# Fitting a nanobody to a helix and a strand edge

How can one binder cover greasy side chains while satisfying the acids, hydroxyls and backbone groups among them? That is the problem posed by a helix and neighbouring strand in the target, a stress-response A/B barrel domain-containing protein from Bacteroidota. All structures and outcomes here are computed; none is measured.

Target sequence: MKEEPVRHIVVLKFKDGASKEKVQQITDAFASLERKIPGITSFEHGVNNSQENLNKGFTHVFMVTFENIKARDAYLPHPEHQKFVELLTGSGILEDLFVVDFSLKLKK

Starting nanobody: QVQLQESGGGLVQPGGSLRLSCAASGSIENYLLMGWYRQAPGKQREQVATININDIIRYADSVKGRFTISRDNAKNTVYLQMNSLKPEDTAVYYCNAIYDDGNGIRRLSWGQGTQVTVSS

The two are predicted to dock like this:
């Protein structure tokens, strides 16, 4: 049985007045994980552009795709991921985050 | 969402000690990261001490040897023992956690903060 890819979606809320330079530094550090951690098949990100005003202050969305659940499970404790989490929480600009993961259901 | 409540702050003389507590409203056993951060007036919030899912503890260089982070899973509480306090340790101390909320969503919580003032 083929294992399903996993989408890992991280949504960030920054403090009012967070510098664009620091936000870019976080974005670049997050993107670098694709090169440092096995099992990541894509990294995509963007800034909320919905006009519905339902984003509750969350503005930056990151989607990491893992080849399977095993790769996602290995990612969470990986030293490079932990270094990124500490950079993010120690940045001084992070107000809130949430993360959702799901397995991509593939049609047969 | 987990609520975090800090306590144990106060006024203390240089060289003194304080023990901060961070009580969580839910289980902390599988948290990705828990830790203590501080913010002095006019400065950015900085990391003081963290413990991650692998039980690896990291300290800021400025507090190594003086501060100790620990946790009590039975009480859902994280502690920061602060010894040999210096005036530069004066700040609001916040605890933080990244955790699974039981519905498959990983979330971040910050406490409201507790003031630590080191002054004669």
């Amino acid at each position: 049985m083929k294992e399903e890819p996993v989408r890992h979606i991280v949504v960030l809320k920054f403090k009012d007045g967070a510098s664009k330079e620091k936000v870019q530094q976080i974005t670049d550090a997050f993107a670098s994980l694709e090169r440092k951690i096995p099992g990541i098949t894509s990294f995509e990100h963007g800034v909320n552009n919905s006009q519905e005003n339902l984003n509750k202050g969350f503005t930056h969305v990151f989607m990491v795709t893992f080849e399977n659940i095993k790769a996602r499970d290995a990612y969470l404790p990986h030293p490079e991921h932990q270094k990124f989490v500490e950079l993010l929480t120690g940045s001084g600009i992070l107000e809130d985050l949430f993360v959702v993961d799901f397995s991509l259901k593939l049609k047969k | 969402q987990v609520q975090l409540q800090e306590s144990g702050g106060g006024l203390v003389q240089p060289g003194g000690s304080l023990r901060l507590s961070c009580a969580a409203s839910g289980s902390i056993e599988n948290y990705l990261l828990m830790g203590w951060y501080r913010q002095a007036p006019g400065k950015q919030r900085e990391q003081v001490a963290t413990i991650n899912i692998n039980d690896i503890i990291r300290y800021a260089d400025s507090v190594k040897g003086r501060f100790t982070i620990s946790r009590d899973n039975a009480k859902n509480t994280v502690y920061l023992q602060m010894n040999s306090l210096k005036p530069e340790d004066t700040a609001v101390y916040y605890c933080n956690a990244i955790y699974d909320d039981g519905n498959g969503i990983r979330r971040l919580s910050w406490g409201q903060g507790t003031q630590v003032t080191v002054s004669s």

Numbering runs sequentially along each chain, without an antibody scheme. Each round changes the incumbent, the best nanobody so far.

## The strand edge and its flanking loops

Round 1. What follows from I56D and R106M, when I56 has no lasting target contact and R106 lies against target V99, pairing backbones with it?

Prediction: The modelled interface improves, and both changes carry forward. D56 has no steady partner, M106 keeps the pairing, and binder T50 gains a hydrogen bond to target E86. Neither change can be credited alone.

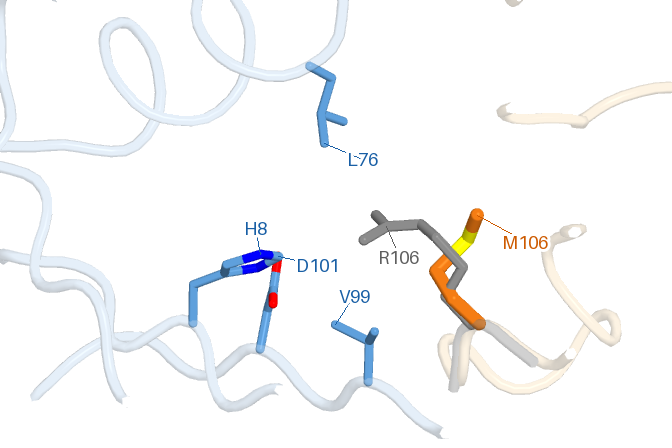
Binder R106M is shown near target V99 and D101, with the old side chain gray, the new one orange and target residues blue. Here and below, any dashes link polar atoms that lie close in one sampled model; the text goes by what most predictions agree on, which may be fewer bonds.

Round 2. L32 touches target H81 and V85, and L108 touches target L94 and L97. What do L32Y and L108M do?

Prediction: The pair is predicted to be severely damaging and is dropped. Y32 shifts to target L76, M108 adds target D96, and binder T50 loses its hydrogen bond. Tyrosine may be too bulky for leucine's place.

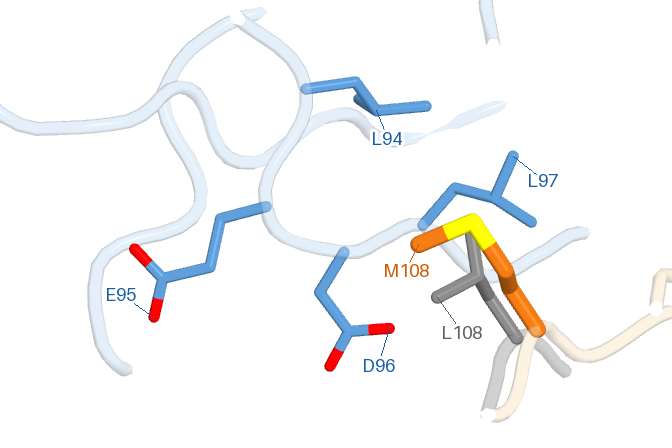
Binder L108M appears beside target L94, E95, D96 and L97.

Round 3. What if L32Y and L108M are joined by N52F, where N52 rests on target Q82?

Prediction: This variant is predicted to bind worse than the incumbent, which stays. Y32 hydrogen-bonds to target H81 and the L76 backbone, F52 adds target E86, and M108 adds target D96. Binder L33, however, loses target V85, E86 and T89, suggesting that the new rings displace it.

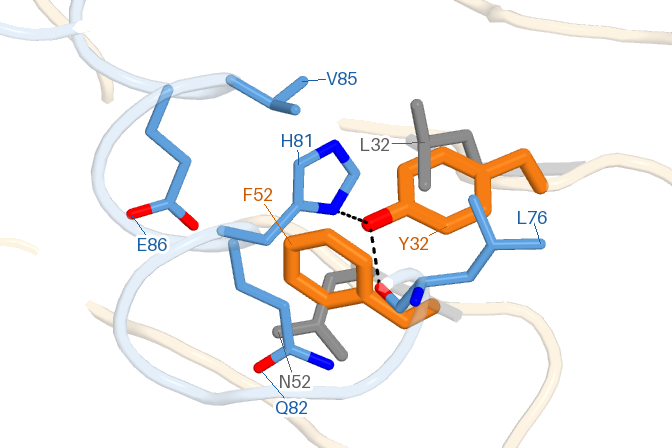
Binder L32Y and N52F are drawn with target L76, H81, Q82, V85 and E86.

Round 4. How does L108M, beside target L94 and L97, fare with I57T, at a position without steady contact?

Prediction: The modelled interface deteriorates, so neither is kept. M108 again adds target D96, binder Q47 meets target G90, and binder T50 loses its bond to target E86. These contacts offer no clear explanation.

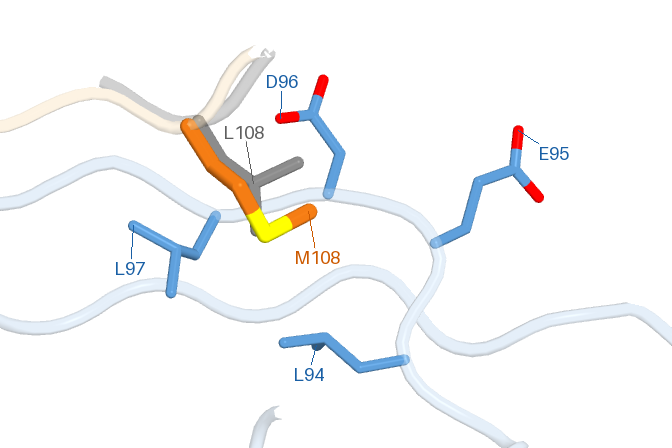
Binder L108M is shown against target residues L94 through L97.

## The ends of the contact surface

Round 5. I53 touches target P77 and Q82, N54 hydrogen-bonds to the target P77 backbone, and R107 grazes target L97. What comes of I53S, N54L and R107V?

Prediction: The set is predicted to be harmful and is discarded. S53 loses contact, V107 still only brushes the strand, and binder L33 leaves target E86. L54 touches the proline, but its side chain cannot donate a hydrogen bond, which may contribute to the loss.

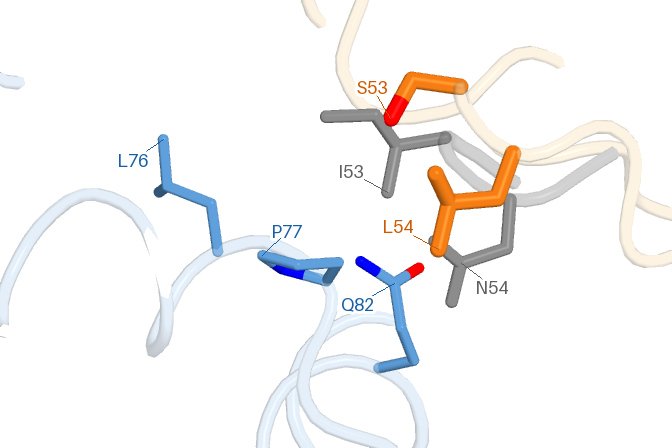
Binder N54L and I53S appear with target L76, P77 and Q82.

Round 6. L32 meets target H81 and V85, while I105 meets target V100. What is the effect of L32Q and I105Y?

Prediction: Together they are predicted to be strongly deleterious, and the incumbent stands. No reliable binding arrangement emerges, so contacts cannot explain why.

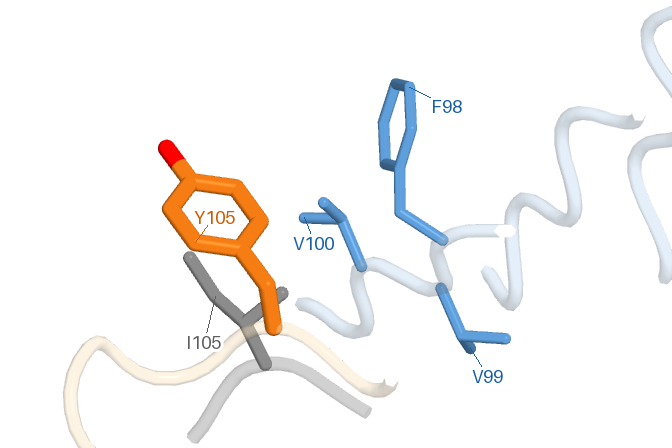
Binder I105Y is drawn near target F98, V99 and V100.

## The helix face

Round 7. N52 touches target Q82, and R58 forms a salt bridge with target E86. What happens with N52S and R58N?

Prediction: The variant is predicted to bind far worse and is set aside. Its placement is uncertain, leaving open which shortened side chain matters.

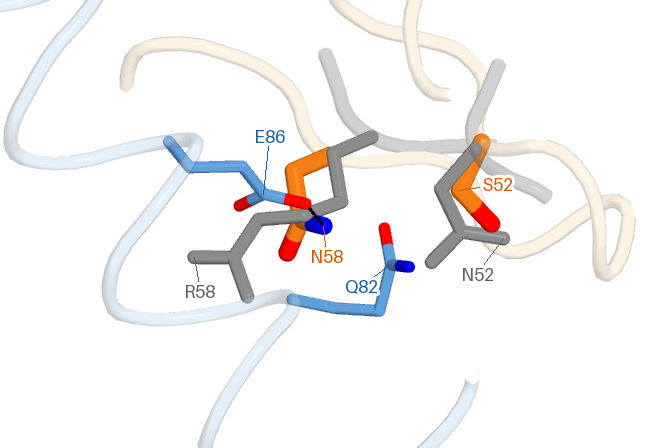
Binder R58N and N52S are shown with target Q82 and E86.

Round 8. What about I53V, R58S and I98G, whose original residues contact target P77 and Q82, target E86, and target T89, respectively?

Prediction: This trio is predicted to be very damaging and goes no further. The complex cannot be modelled with confidence; trimming three helix-facing side chains may remove too much surface.

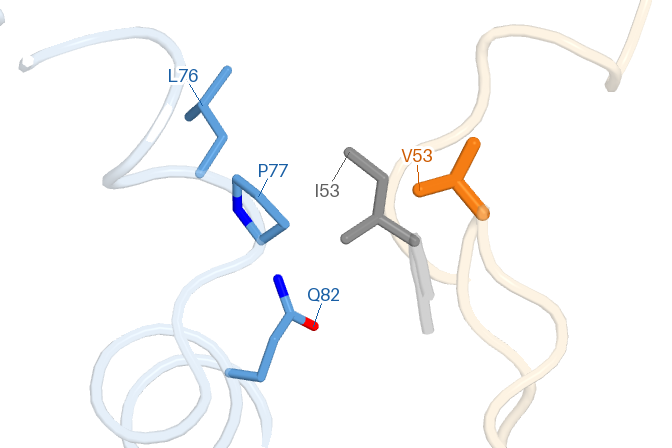
Binder I53V, laid onto the earlier design's pose, appears with target L76, P77 and Q82.

Round 9. L32 touches target H81 and V85, and L33 covers target V85, E86 and T89. How do L32I and L33R fare?

Prediction: Much worse binding is predicted, and the incumbent remains. No dependable pose is found. Despite the nearby glutamate, arginine may be too polar to cover the valine and threonine.

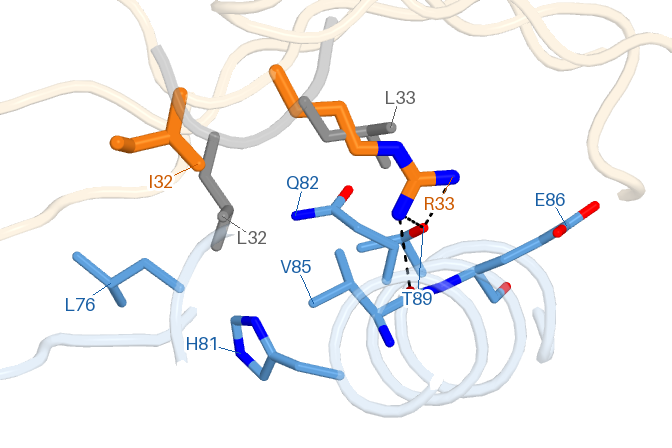
Binder L33R and L32I are drawn with target H81, V85, E86 and T89.

Round 10. L33 lies on that same patch, N96 lacks a steady partner, and L108 meets target L94 and L97. What do L33W, N96L and L108M bring?

Prediction: The combination is predicted to be advantageous and becomes the incumbent. W33 covers the patch and hydrogen-bonds to target T89, which L96 also touches. M108 spans target L94 through L97. Binder Q47 meets target E86 as binder T50 releases it, and binder L32 leaves target V85. Fuller burial of the threonine plausibly helps, though no change is isolated.

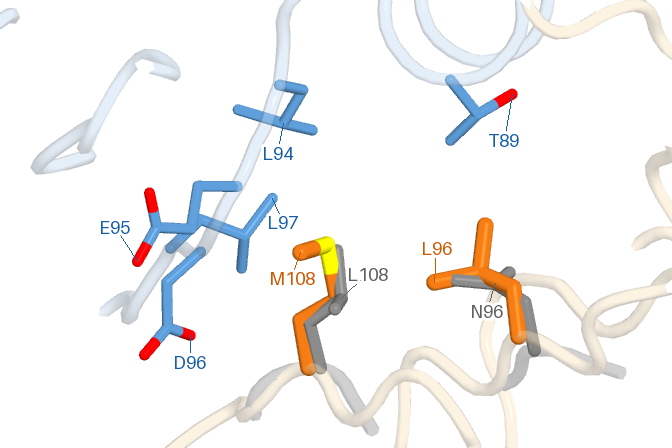
Binder L108M and N96L appear with target T89 and L94 through L97.

## Helix and strand together

Round 11. N54 bonds to the target P77 backbone, I105 touches target V100, and M108 spans target L94 through L97. Where do N54D, I105L and M108A lead?

Prediction: The modelled interface deteriorates sharply, and all are dropped. D54 only skims the proline, L105 moves to target F98, and A108 retains just target D96 and L97. New polar contacts, including a salt bridge from binder R107 to target D96, apparently cannot offset a lost hydrogen-bond donor and thinner packing.

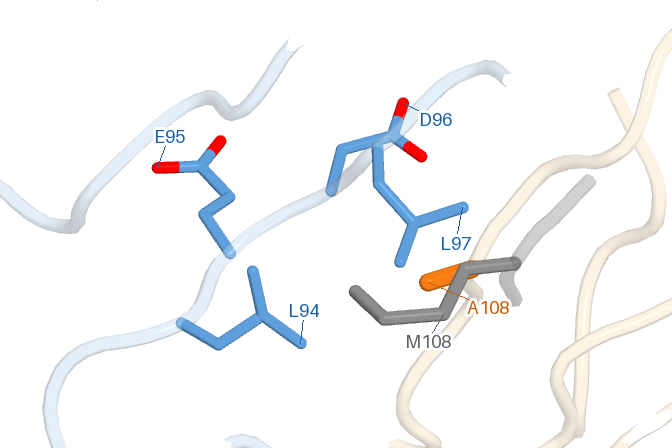
Binder M108A is shown beside target L94, E95, D96 and L97.

Round 12. With W33 on target V85, E86 and T89, and I105 on target V100, what follows from W33Y and I105V?

Prediction: The pair is predicted to be highly harmful and is rejected. Both new residues keep the old contacts, though binder Q47 leaves target E86. Smaller side chains may fit less snugly, but the contacts hardly explain so large a drop.

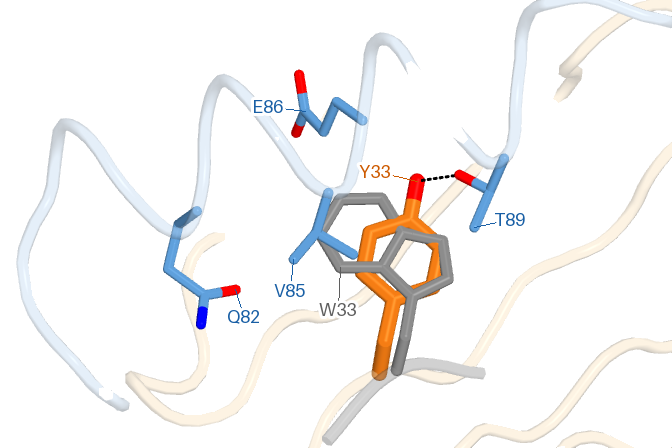
Binder W33Y is drawn with target Q82, V85, E86 and T89.

Round 13. R58 pairs its charge with target E86, and R107 brushes target L97. What do R58P and R107T do?

Prediction: This design is predicted to bind much worse, so the incumbent holds. P58 touches the glutamate without a salt bridge, T107 hydrogen-bonds to the target L97 backbone, and binder W33 loses target T89. Proline may distort the backbone supporting the helix-facing surface.

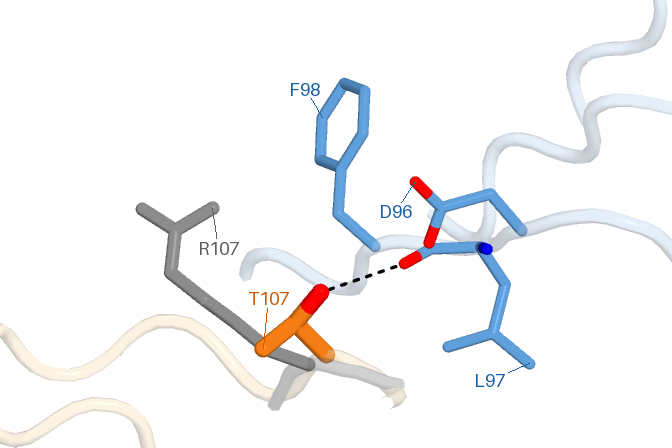
Binder R107T appears near target D96, L97 and F98.

Round 14. W33 covers target V85, E86 and T89, while I53 touches target L76, P77 and Q82. How do W33L and I53S compare?

Prediction: They are predicted to be markedly deleterious and are not kept. L33 loses target E86 and the hydrogen bond to target T89. S53 and binder N52 bond to target Q82, and binder T50 to target E86, suggesting that extra hydrogen bonds do not replace broad packing here.

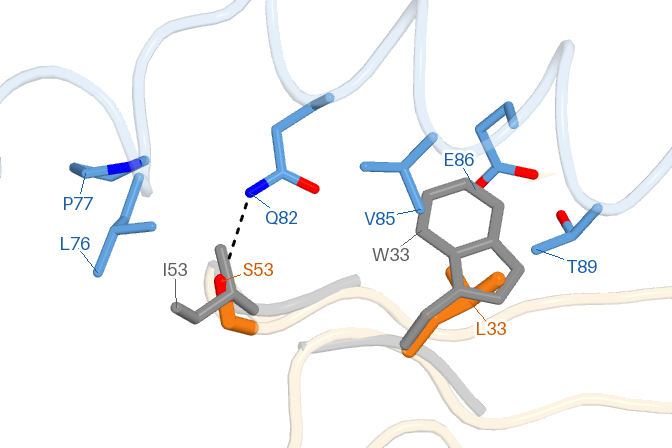
Binder W33L and I53S are shown with target P77, Q82, V85, E86 and T89.

Round 15. R58 makes its salt bridge to target E86, and M106 pairs with target V99. What results from R58N and M106V?

Prediction: The changes are predicted to be beneficial, and both enter the incumbent. N58 hydrogen-bonds to the glutamate, while V106 preserves the backbone pairing, perhaps aided by valine's preference for strands. R58N also featured in round 7, so either its surroundings matter or its partner changes drive the outcomes.

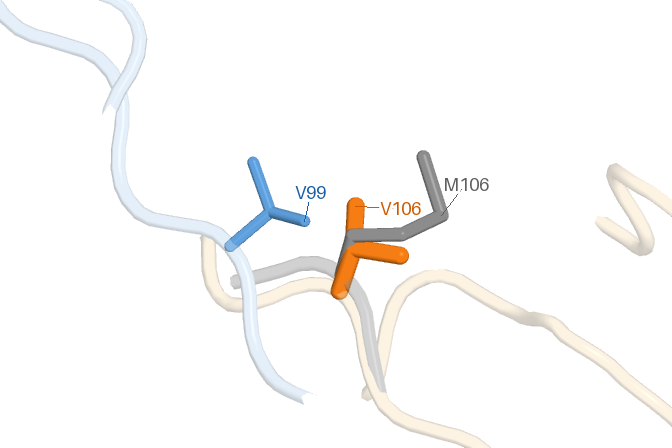
Binder M106V is drawn against target V99.

Round 16. L32 now lacks steady contact, W33 covers target V85, E86 and T89, and V106 pairs with target V99. What about L32I, W33L and V106R?

Prediction: The modelled interface deteriorates greatly, leaving the incumbent in place. I32 reaches target L76 and V85, and R106 keeps the pairing. Binder T50 bonds to target E86, but L33 and binder Q47 lose it. Removing the broad indole ring is again a plausible cause.

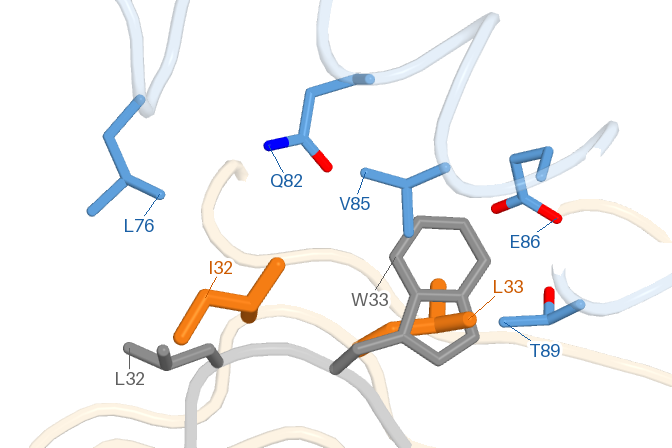
Binder W33L and L32I appear with target L76, V85, E86 and T89.

## The whole interface

The best design comes from round 15 and is predicted to bind far better than the start. It carries L33W, I56D, R58N, N96L, R106V and L108M.

Final nanobody: QVQLQESGGGLVQPGGSLRLSCAASGSIENYLWMGWYRQAPGKQREQVATININDDINYADSVKGRFTISRDNAKNTVYLQMNSLKPEDTAVYYCLAIYDDGNGIVRMSWGQGTQVTVSS

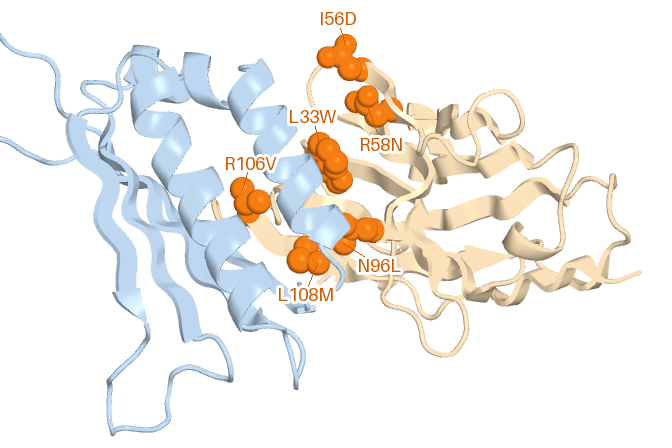
The final complex shows the target in pale blue and the binder in pale orange, with side chains that differ from the start as orange spheres.

On the helix, the predictions favor broad packing edged with hydrogen bonds. Binder W33 covers target V85, E86 and T89, with binder L96 and Y37 also meeting the threonine. Target E86 can be served by the neutral amides of binder Q47 and N58, without a salt bridge. Near target P77, the favored binder residues are a hydrophobic I53 and a hydrogen-bond donor at 54.

Along the strand, the predictions favor valine at binder position 106, pairing backbones with target V99, and a long nonpolar side chain at binder position 108.

They disfavor shrinking binder W33, I53 or M108, placing arginine at 33 or proline at 58, and replacing binder L32 or I105, although these last two have no steady contact in the final model. Because changes always come in groups, each preference remains an inference.